Reading a Minibinder Interface Through Its Side Chains

The starting design is a helical minibinder of 68 residues. Its second and third helices lie against strands and loops of the target, a bacterial ATP-binding protein. All structures and binding effects here are computed predictions, with no experimental measurement behind them.

Target sequence: MQQGESLTLEFKSDAKCLPDCDLIAAVVSLANTNGGSLILGVEGSGEVTGLHRKHQSMQGLSAFIANKTTPPVFVEVIGHQLDDCTIAQIIVQKSRQLISTSEDLLQHRRFVVA

Starting design: MLEEIIREAAREMSRFRDPEIAERMLRNFVRFVERRRNAPNAERRARSFLRILLSILETNDELERRQQ

Predicted complex (target, then binder):
Amino acid sequence: MQQGESLTLEFKSDAKCLPDCDLIAAVVSLANTNGGSLILGVEGSGEVTGLHRKHQSMQGLSAFIANKTTPPVFVEVIGHQLDDCTIAQIIVQKSRQLISTSEDLLQHRRFVVA
Amino acid sequence: MLEEIIREAAREMSRFRDPEIAERMLRNFVRFVERRRNAPNAERRARSFLRILLSILETNDELERRQQ
Repeated sequence: MQQGESLTLEFKSDAKCLPDCDLIAAVVSLANTNGGSLILGVEGSGEVTGLHRKHQSMQGLSAFIANKTTPPVFVEVIGHQLDDCTIAQIIVQKSRQLISTSEDLLQHRRFVVA
Repeated sequence: MLEEIIREAAREMSRFRDPEIAERMLRNFVRFVERRRNAPNAERRARSFLRILLSILETNDELERRQQ
């Protein structure tokens, strides 16, 4: 029986500007499990709503993620143009080290090794 | 027309290693097409989104190969 795994492809809405904590949590989850892509600008319903104006810079997204993860996670971000919208594909490689958010370290949270 | 594009999407997505991800992507594609069925340039928009989804799937498949 095939064991259920974490999703390696995840869609997130950015219509109301995805909160920083949710963006970082999604990246950290992918990095600590199987890696994958986080797609910003697509609703769970499949509707393409695009990136918020604050997330239009692919380099800005990658720099923000590296700054908020410990050790830093260096992602590749690809912009895709569809109609009048841009969506972002954030490519996250599986990490050999357990990744945390910088905010989690300030809270002194313990990590569970599975 | 649009049904033909949906069948093309199903064929193309069946070629990827992770059938569960491919099925989810096809479902998202079908939802996109149905929501825009009566819009101007529905076929062009469907093909553009299909191209993007196939690019995303190809990237994901490559990432999975590197991690095995």

The binder's second helix rests Ile21, Met25 and Phe32 on target Leu9, Phe11, Val48 and Leu82. Its third helix lays Phe49, Ile52, Ile56, Thr59 and Leu63 across the surface, flanked by polar contacts from Arg45 and Gln67. Each design is compared with the baseline, the best so far. Replacements are always in the binder.

Design 1. Ile56, in the third helix, lies against target Leu9, Ile39 and Gln89. What does Ile56→Gln do?

Result: The design ranks far lower, and no reliable binding arrangement is predicted. A polar amide probably suits this largely nonpolar patch poorly.

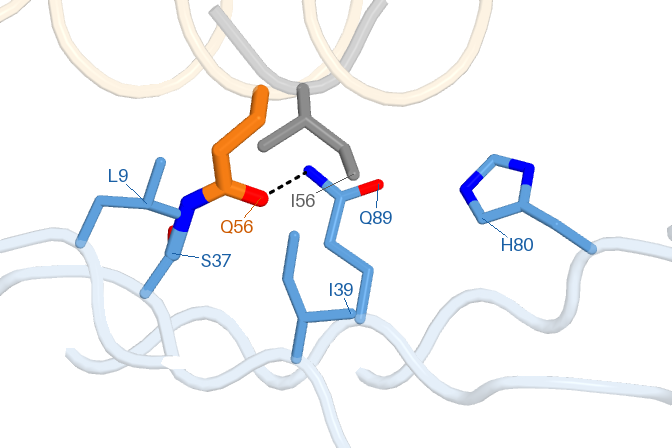
Ile56→Gln near target Leu9, Ile39 and Gln89, with the old side chain gray, the new one orange and target residues blue. Only one of the repeated predictions is pictured each time, with dashes for its possible hydrogen bonds; a bond that most other predictions lack is treated as absent in the text.

Design 2. Ile52, a turn earlier, contacts target His80 and Leu82. How does Ile52→Leu fare?

Result: It scores below the baseline. Leucine keeps those partners and reaches target Ile87, while binder Asn60 gains a hydrogen bond to target Gln89. These gains do not explain the drop; isoleucine's shape may simply fit better.

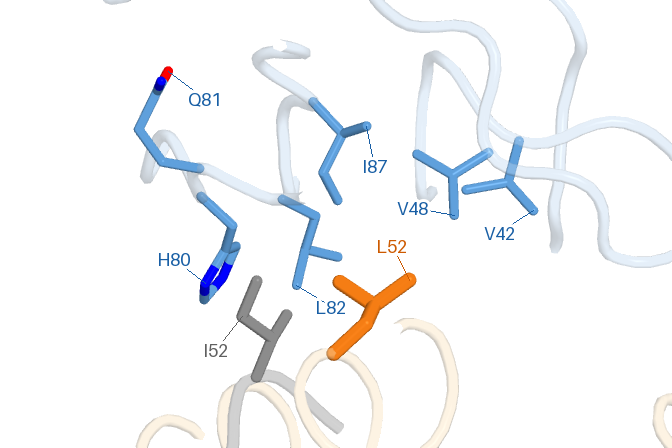
Ile52→Leu near target His80, Leu82 and Ile87.

Design 3. Glu64, late in the third helix, has no lasting target contact. What follows from Glu64→His?

Result: The design ranks higher and becomes the baseline. Histidine settles against target Leu7, and binder Arg35 gains a salt bridge to target Glu47. A mostly neutral ring plausibly suits a leucine neighbor better than a carboxylate does.

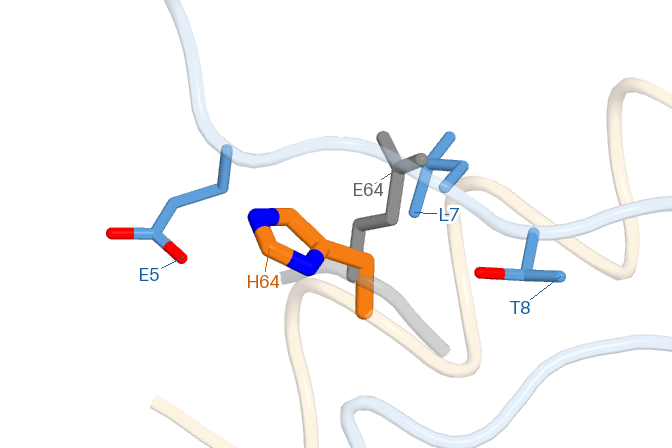
Glu64→His near target Glu5, Leu7 and Thr8.

Design 4. Arg45, early in the third helix, forms a salt bridge with target Asp83, and His64 touches target Leu7. What happens with Arg45→Lys and His64→Asn together?

Result: The pair scores far below the baseline. Lysine meets Asp83 without the salt bridge, and asparagine only grazes target Glu5. Binder Asn60 and Gln67 lose hydrogen bonds to target Ser37 and the Lys94 backbone, respectively. Either replacement could be responsible.

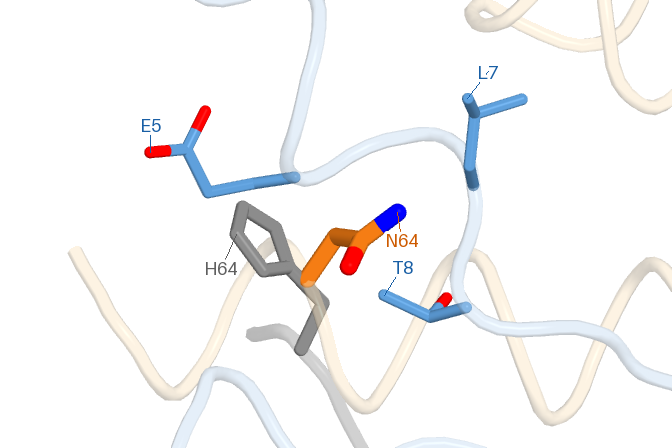
His64→Asn near target Glu5, Leu7 and Thr8.

Design 5. Ser48, in the third helix, just brushes target Leu82. Where does Ser48→Asn rank?

Result: Lower than the baseline. Asparagine hydrogen-bonds to target Asp83, but binder Phe32 loses Leu82. The new bond may not repay that lost nonpolar contact.

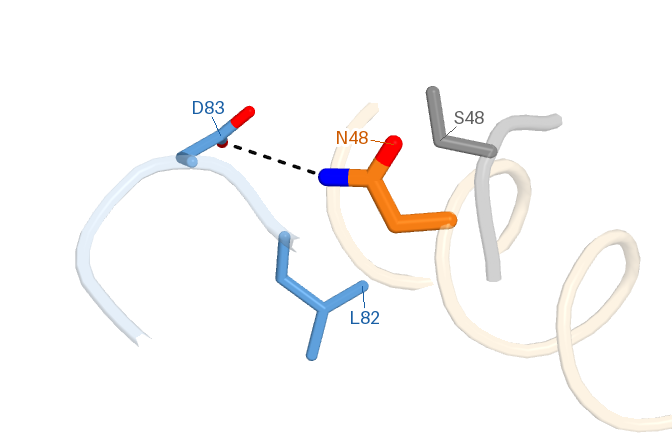
Ser48→Asn near target Leu82 and Asp83.

Design 6. Neighboring Phe49 rests on target Val48 and Leu82. What is the effect of Phe49→Glu?

Result: The design falls far below the baseline. Glutamate touches target Glu47 and Val48 and hydrogen-bonds to the Val48 backbone, but leaves Leu82. Binder Phe32 loses both Val48 and Leu82. A charge beside acidic Glu47 likely disrupts the hydrophobic cluster shared by the two phenylalanines.

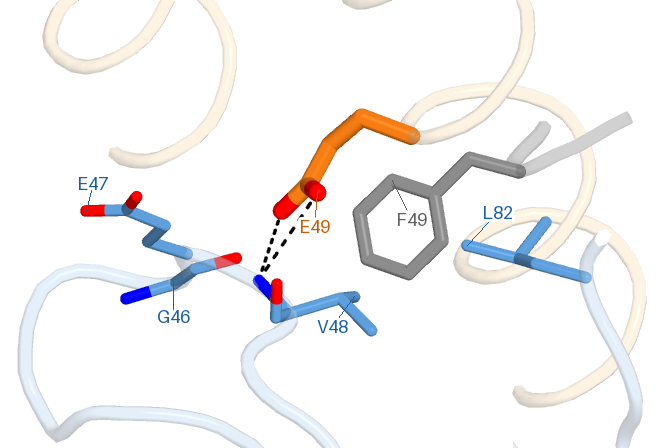
Phe49→Glu near target Glu47, Val48 and Leu82.

Design 7. Ile56 now contacts target Leu9, Ile39, His80 and Gln89. Gln67, near the binder's end, touches target Lys94 and hydrogen-bonds to its backbone and that of Asn34. How do Ile56→Leu and Gln67→Asn fare together?

Result: They rank far lower. Leucine loses His80, the shorter asparagine retains only the Asn34 bond, and binder Leu63 leaves target Gln93. Altered shape or reduced reach could each matter, and this design cannot separate them.

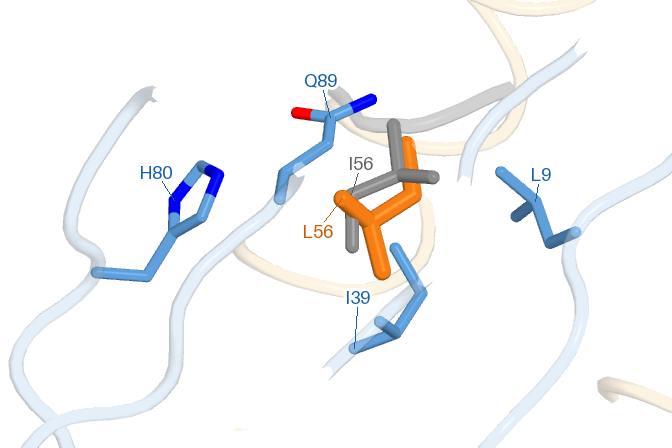
Ile56→Leu near target Leu9, Ile39, His80 and Gln89.

Design 8. With Ile56 against the same target residues, what does Ile56→Tyr do?

Result: It scores far below the baseline, with no dependable placement on the target. The large, hydroxyl-bearing ring probably cannot fit a site suited to a compact nonpolar side chain.

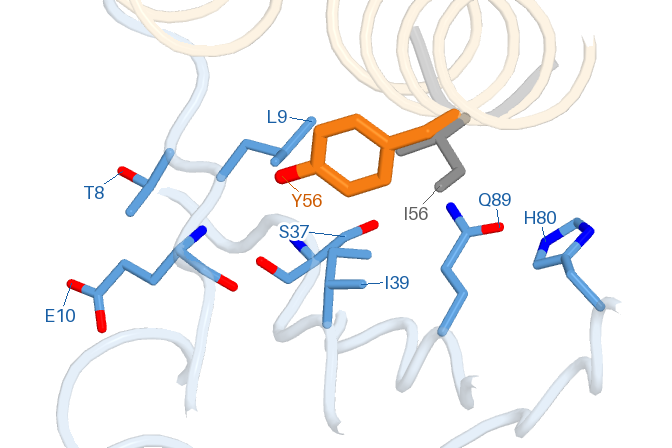
Ile56→Tyr, overlaid on the baseline's pose, near target Leu9, Ile39, His80 and Gln89.

Design 9. Leu50, in the third helix, makes no persistent target contact. What comes of Leu50→Met?

Result: The design scores above the baseline and takes its place. Methionine also stays clear of the target, although binder Leu63 gains contact with target Leu7. The effect may be indirect, through the binder's own packing.

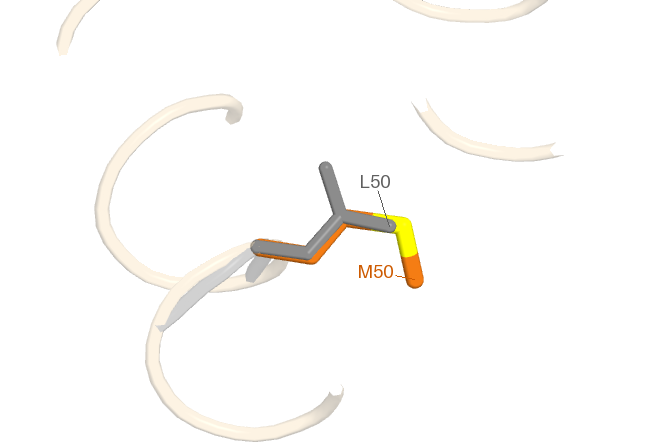
Leu50→Met, with no target residue close enough to draw.

Design 10. Leu53, in the third helix, leans on target Phe11. How does Leu53→Phe compare?

Result: It ranks far lower. The new ring fails to hold Phe11, and binder Asp18, Phe32 and Arg35 lose contacts with target Ser6, Leu82 and Glu47, respectively. Despite some gains elsewhere, the extra bulk seems to shift the helices unfavorably.

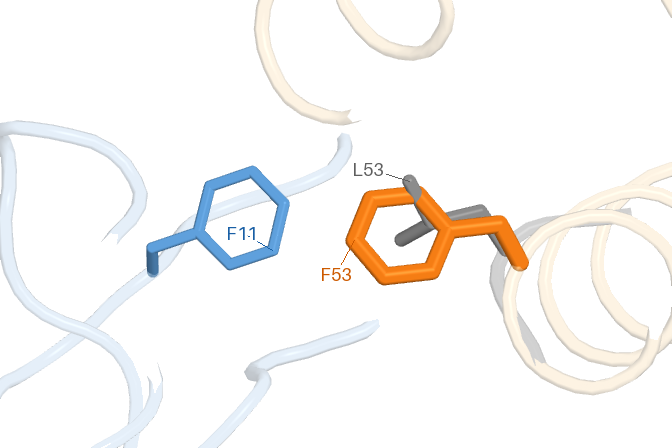
Leu53→Phe near target Phe11.

Design 11. In the second helix, Glu20 has no stable target contact, while Met25 lies on target Leu9 and Phe11. What happens with Glu20→Arg and Met25→Ala?

Result: The pair ranks higher and becomes the baseline. Arginine forms a salt bridge with target Glu5. Alanine only skims Leu9, and binder Arg24 now reaches Phe11, while Ile56 and Asn60 lose Leu9. Better charge matching or room freed by alanine could help, but neither is tested alone.

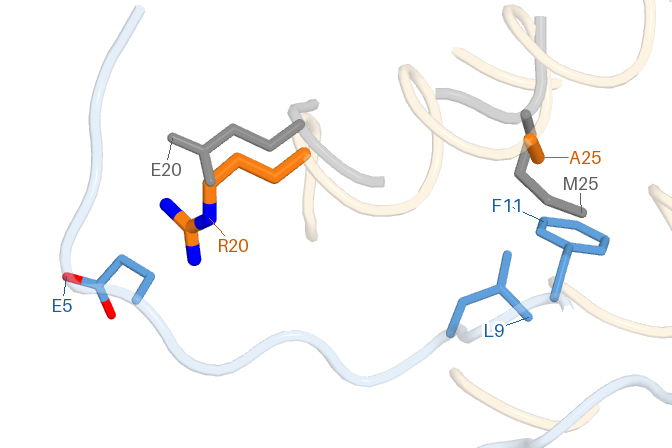
Glu20→Arg and Met25→Ala near target Glu5, Leu9 and Phe11.

Design 12. Ile56 now sits against target Ile39 and Gln89. What follows from Ile56→Lys?

Result: The design scores far below the baseline, and its position on the target is uncertain. Burying a charge here is probably costly. Like glutamine and tyrosine, lysine brings a polar group and a different shape to the patch.

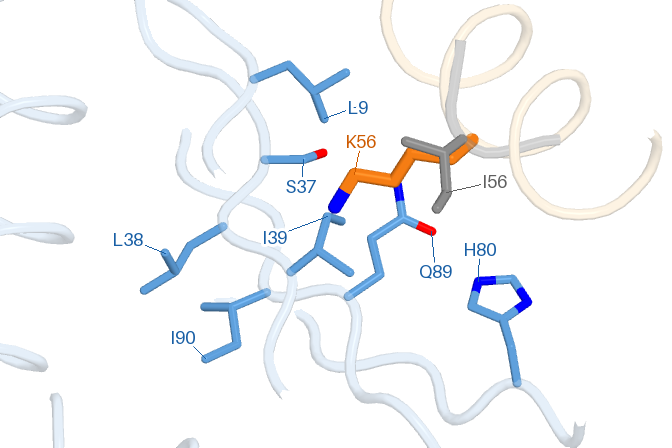
Ile56→Lys, overlaid on the baseline's pose, near target Leu9, Ile39 and Gln89.

Design 13. Ile21, in the second helix, touches target Thr8 and Leu9. Where does Ile21→Ala rank?

Result: Higher, making it the new baseline. Alanine keeps Leu9, and binder Asp18 gains a hydrogen bond to Thr8. The smaller side chain may let the neighboring binder loop approach the target more comfortably.

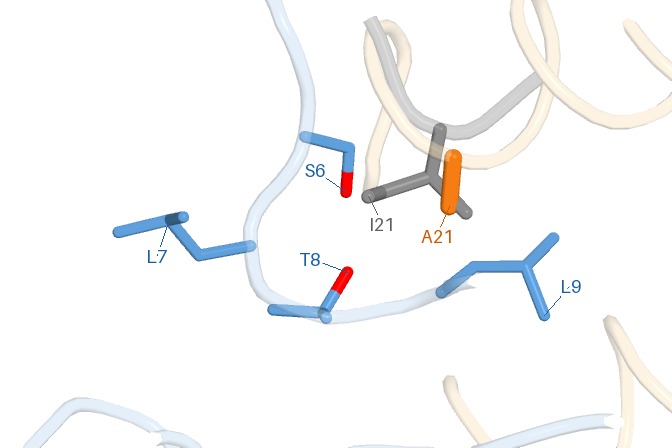
Ile21→Ala near target Thr8 and Leu9.

Design 14. Asp18, in that loop, hydrogen-bonds to target Thr8. Asn60, in the third helix, hydrogen-bonds to target Ser37 and the Thr8 backbone. What do Asp18→Leu and Asn60→Met do together?

Result: The design ranks about level, and the baseline stays. Leucine touches target Gly4, and methionine spreads over target Leu7, Leu9, Gly36 and Ser37. New packing may offset the lost hydrogen bonds, though the individual effects are unknown.

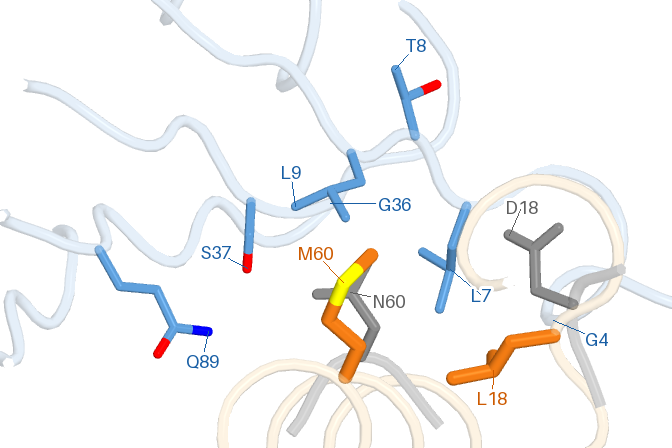
Asp18→Leu and Asn60→Met near target Gly4, Leu7, Thr8, Leu9 and Ser37.

Design 15. Ser48 still only grazes target Leu82. How does Ser48→Glu fare?

Result: It scores about the same and is not kept. Glutamate lies against Leu82, and binder Arg20 gains a hydrogen bond to target Gln3. Unlike asparagine, it leaves the contact between binder Phe32 and Leu82 intact, which may be why it is tolerated.

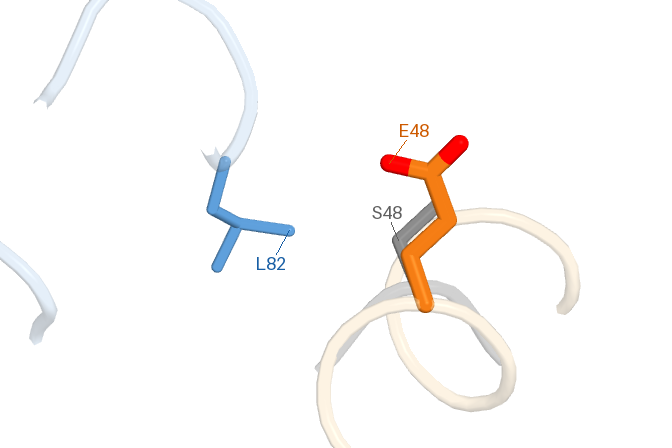
Ser48→Glu near target Leu82.

Design 16. Ala39, in the loop between the second and third helices, has no regular target contact. What is the effect of Ala39→Lys?

Result: The rank is essentially unchanged, so the baseline stands. Lysine finds no partner either and probably remains in solvent. Contacts gained by binder Ile56 and Thr59 bring no clear benefit.

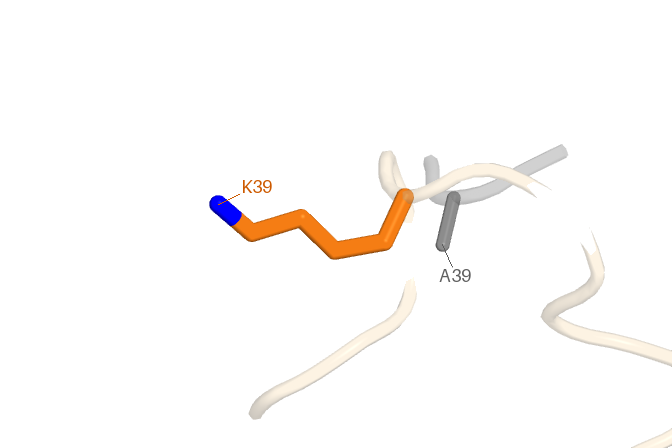
Ala39→Lys, with no target residue close enough to draw.

Design 17. Arg44, early in the third helix, forms a salt bridge with target Asp83. What does Arg44→Val do?

Result: The design ranks lower. Valine makes no lasting target contact, and binder Ala21 and Phe49 lose target Leu9 and Val48, respectively. Losing the charge pair is a likely cause, and valine also favors helices less than arginine does.

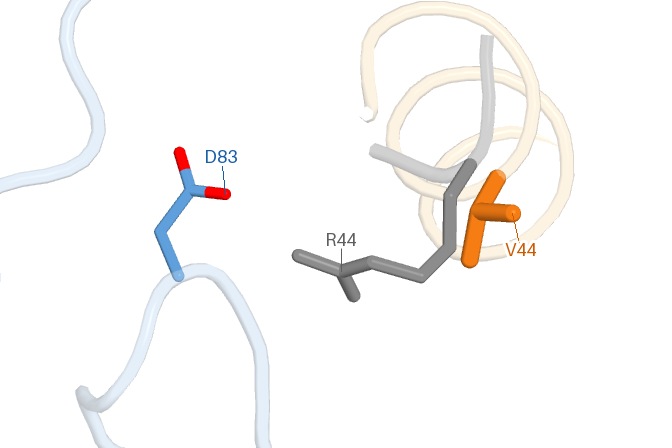
Arg44→Val near target Asp83.

The best overall is design 13, which carries Glu20→Arg, Ile21→Ala, Met25→Ala, Leu50→Met and Glu64→His. It ranks far above the start, with a confidently predicted interface.

Final design: MLEEIIREAAREMSRFRDPRAAERALRNFVRFVERRRNAPNAERRARSFMRILLSILETNDELHRRQQ

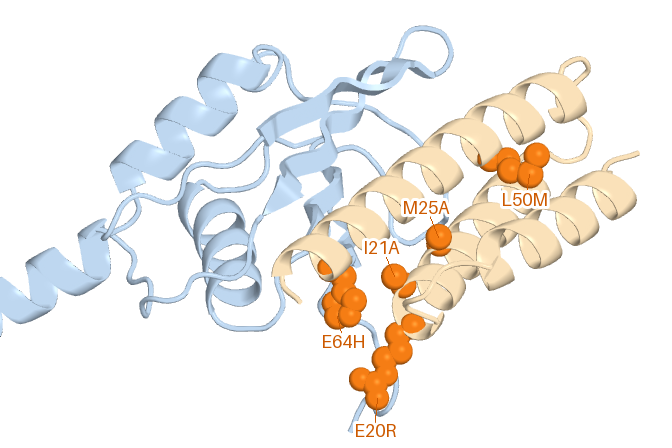
The final complex, with the target pale blue, the binder pale orange and side chains that differ from the start as orange spheres.

For this target, the predictions favor a closely fitted nonpolar center. Binder Phe32 and Phe49 cover target Val48 and Leu82, binder Ile52 meets His80 and Leu82, binder Leu53 meets Phe11, and binder Ile56 meets Ile39 and Gln89. Small alanines do well at binder positions 21 and 25, the latter tested only alongside Arg20. Methionine at 50 and histidine at 64 are also favored, though neither holds a steady target contact in the final model.

Around that center, the predictions favor positive charge facing the target's acids: binder Arg44 and Arg45 at Asp83, Arg35 and Arg36 at Glu47, and Arg24 at Glu5 and Glu10. Binder Asp18, Arg31, Asn60 and Gln67 supply hydrogen bonds, though not all are shown to be necessary. The predictions argue against polar or charged side chains at 56, glutamate at 49, aromatic bulk at 53 or 56, leucine at 52, asparagine at 48 and valine at 44. Preserving the central fit appears to matter more than adding contacts.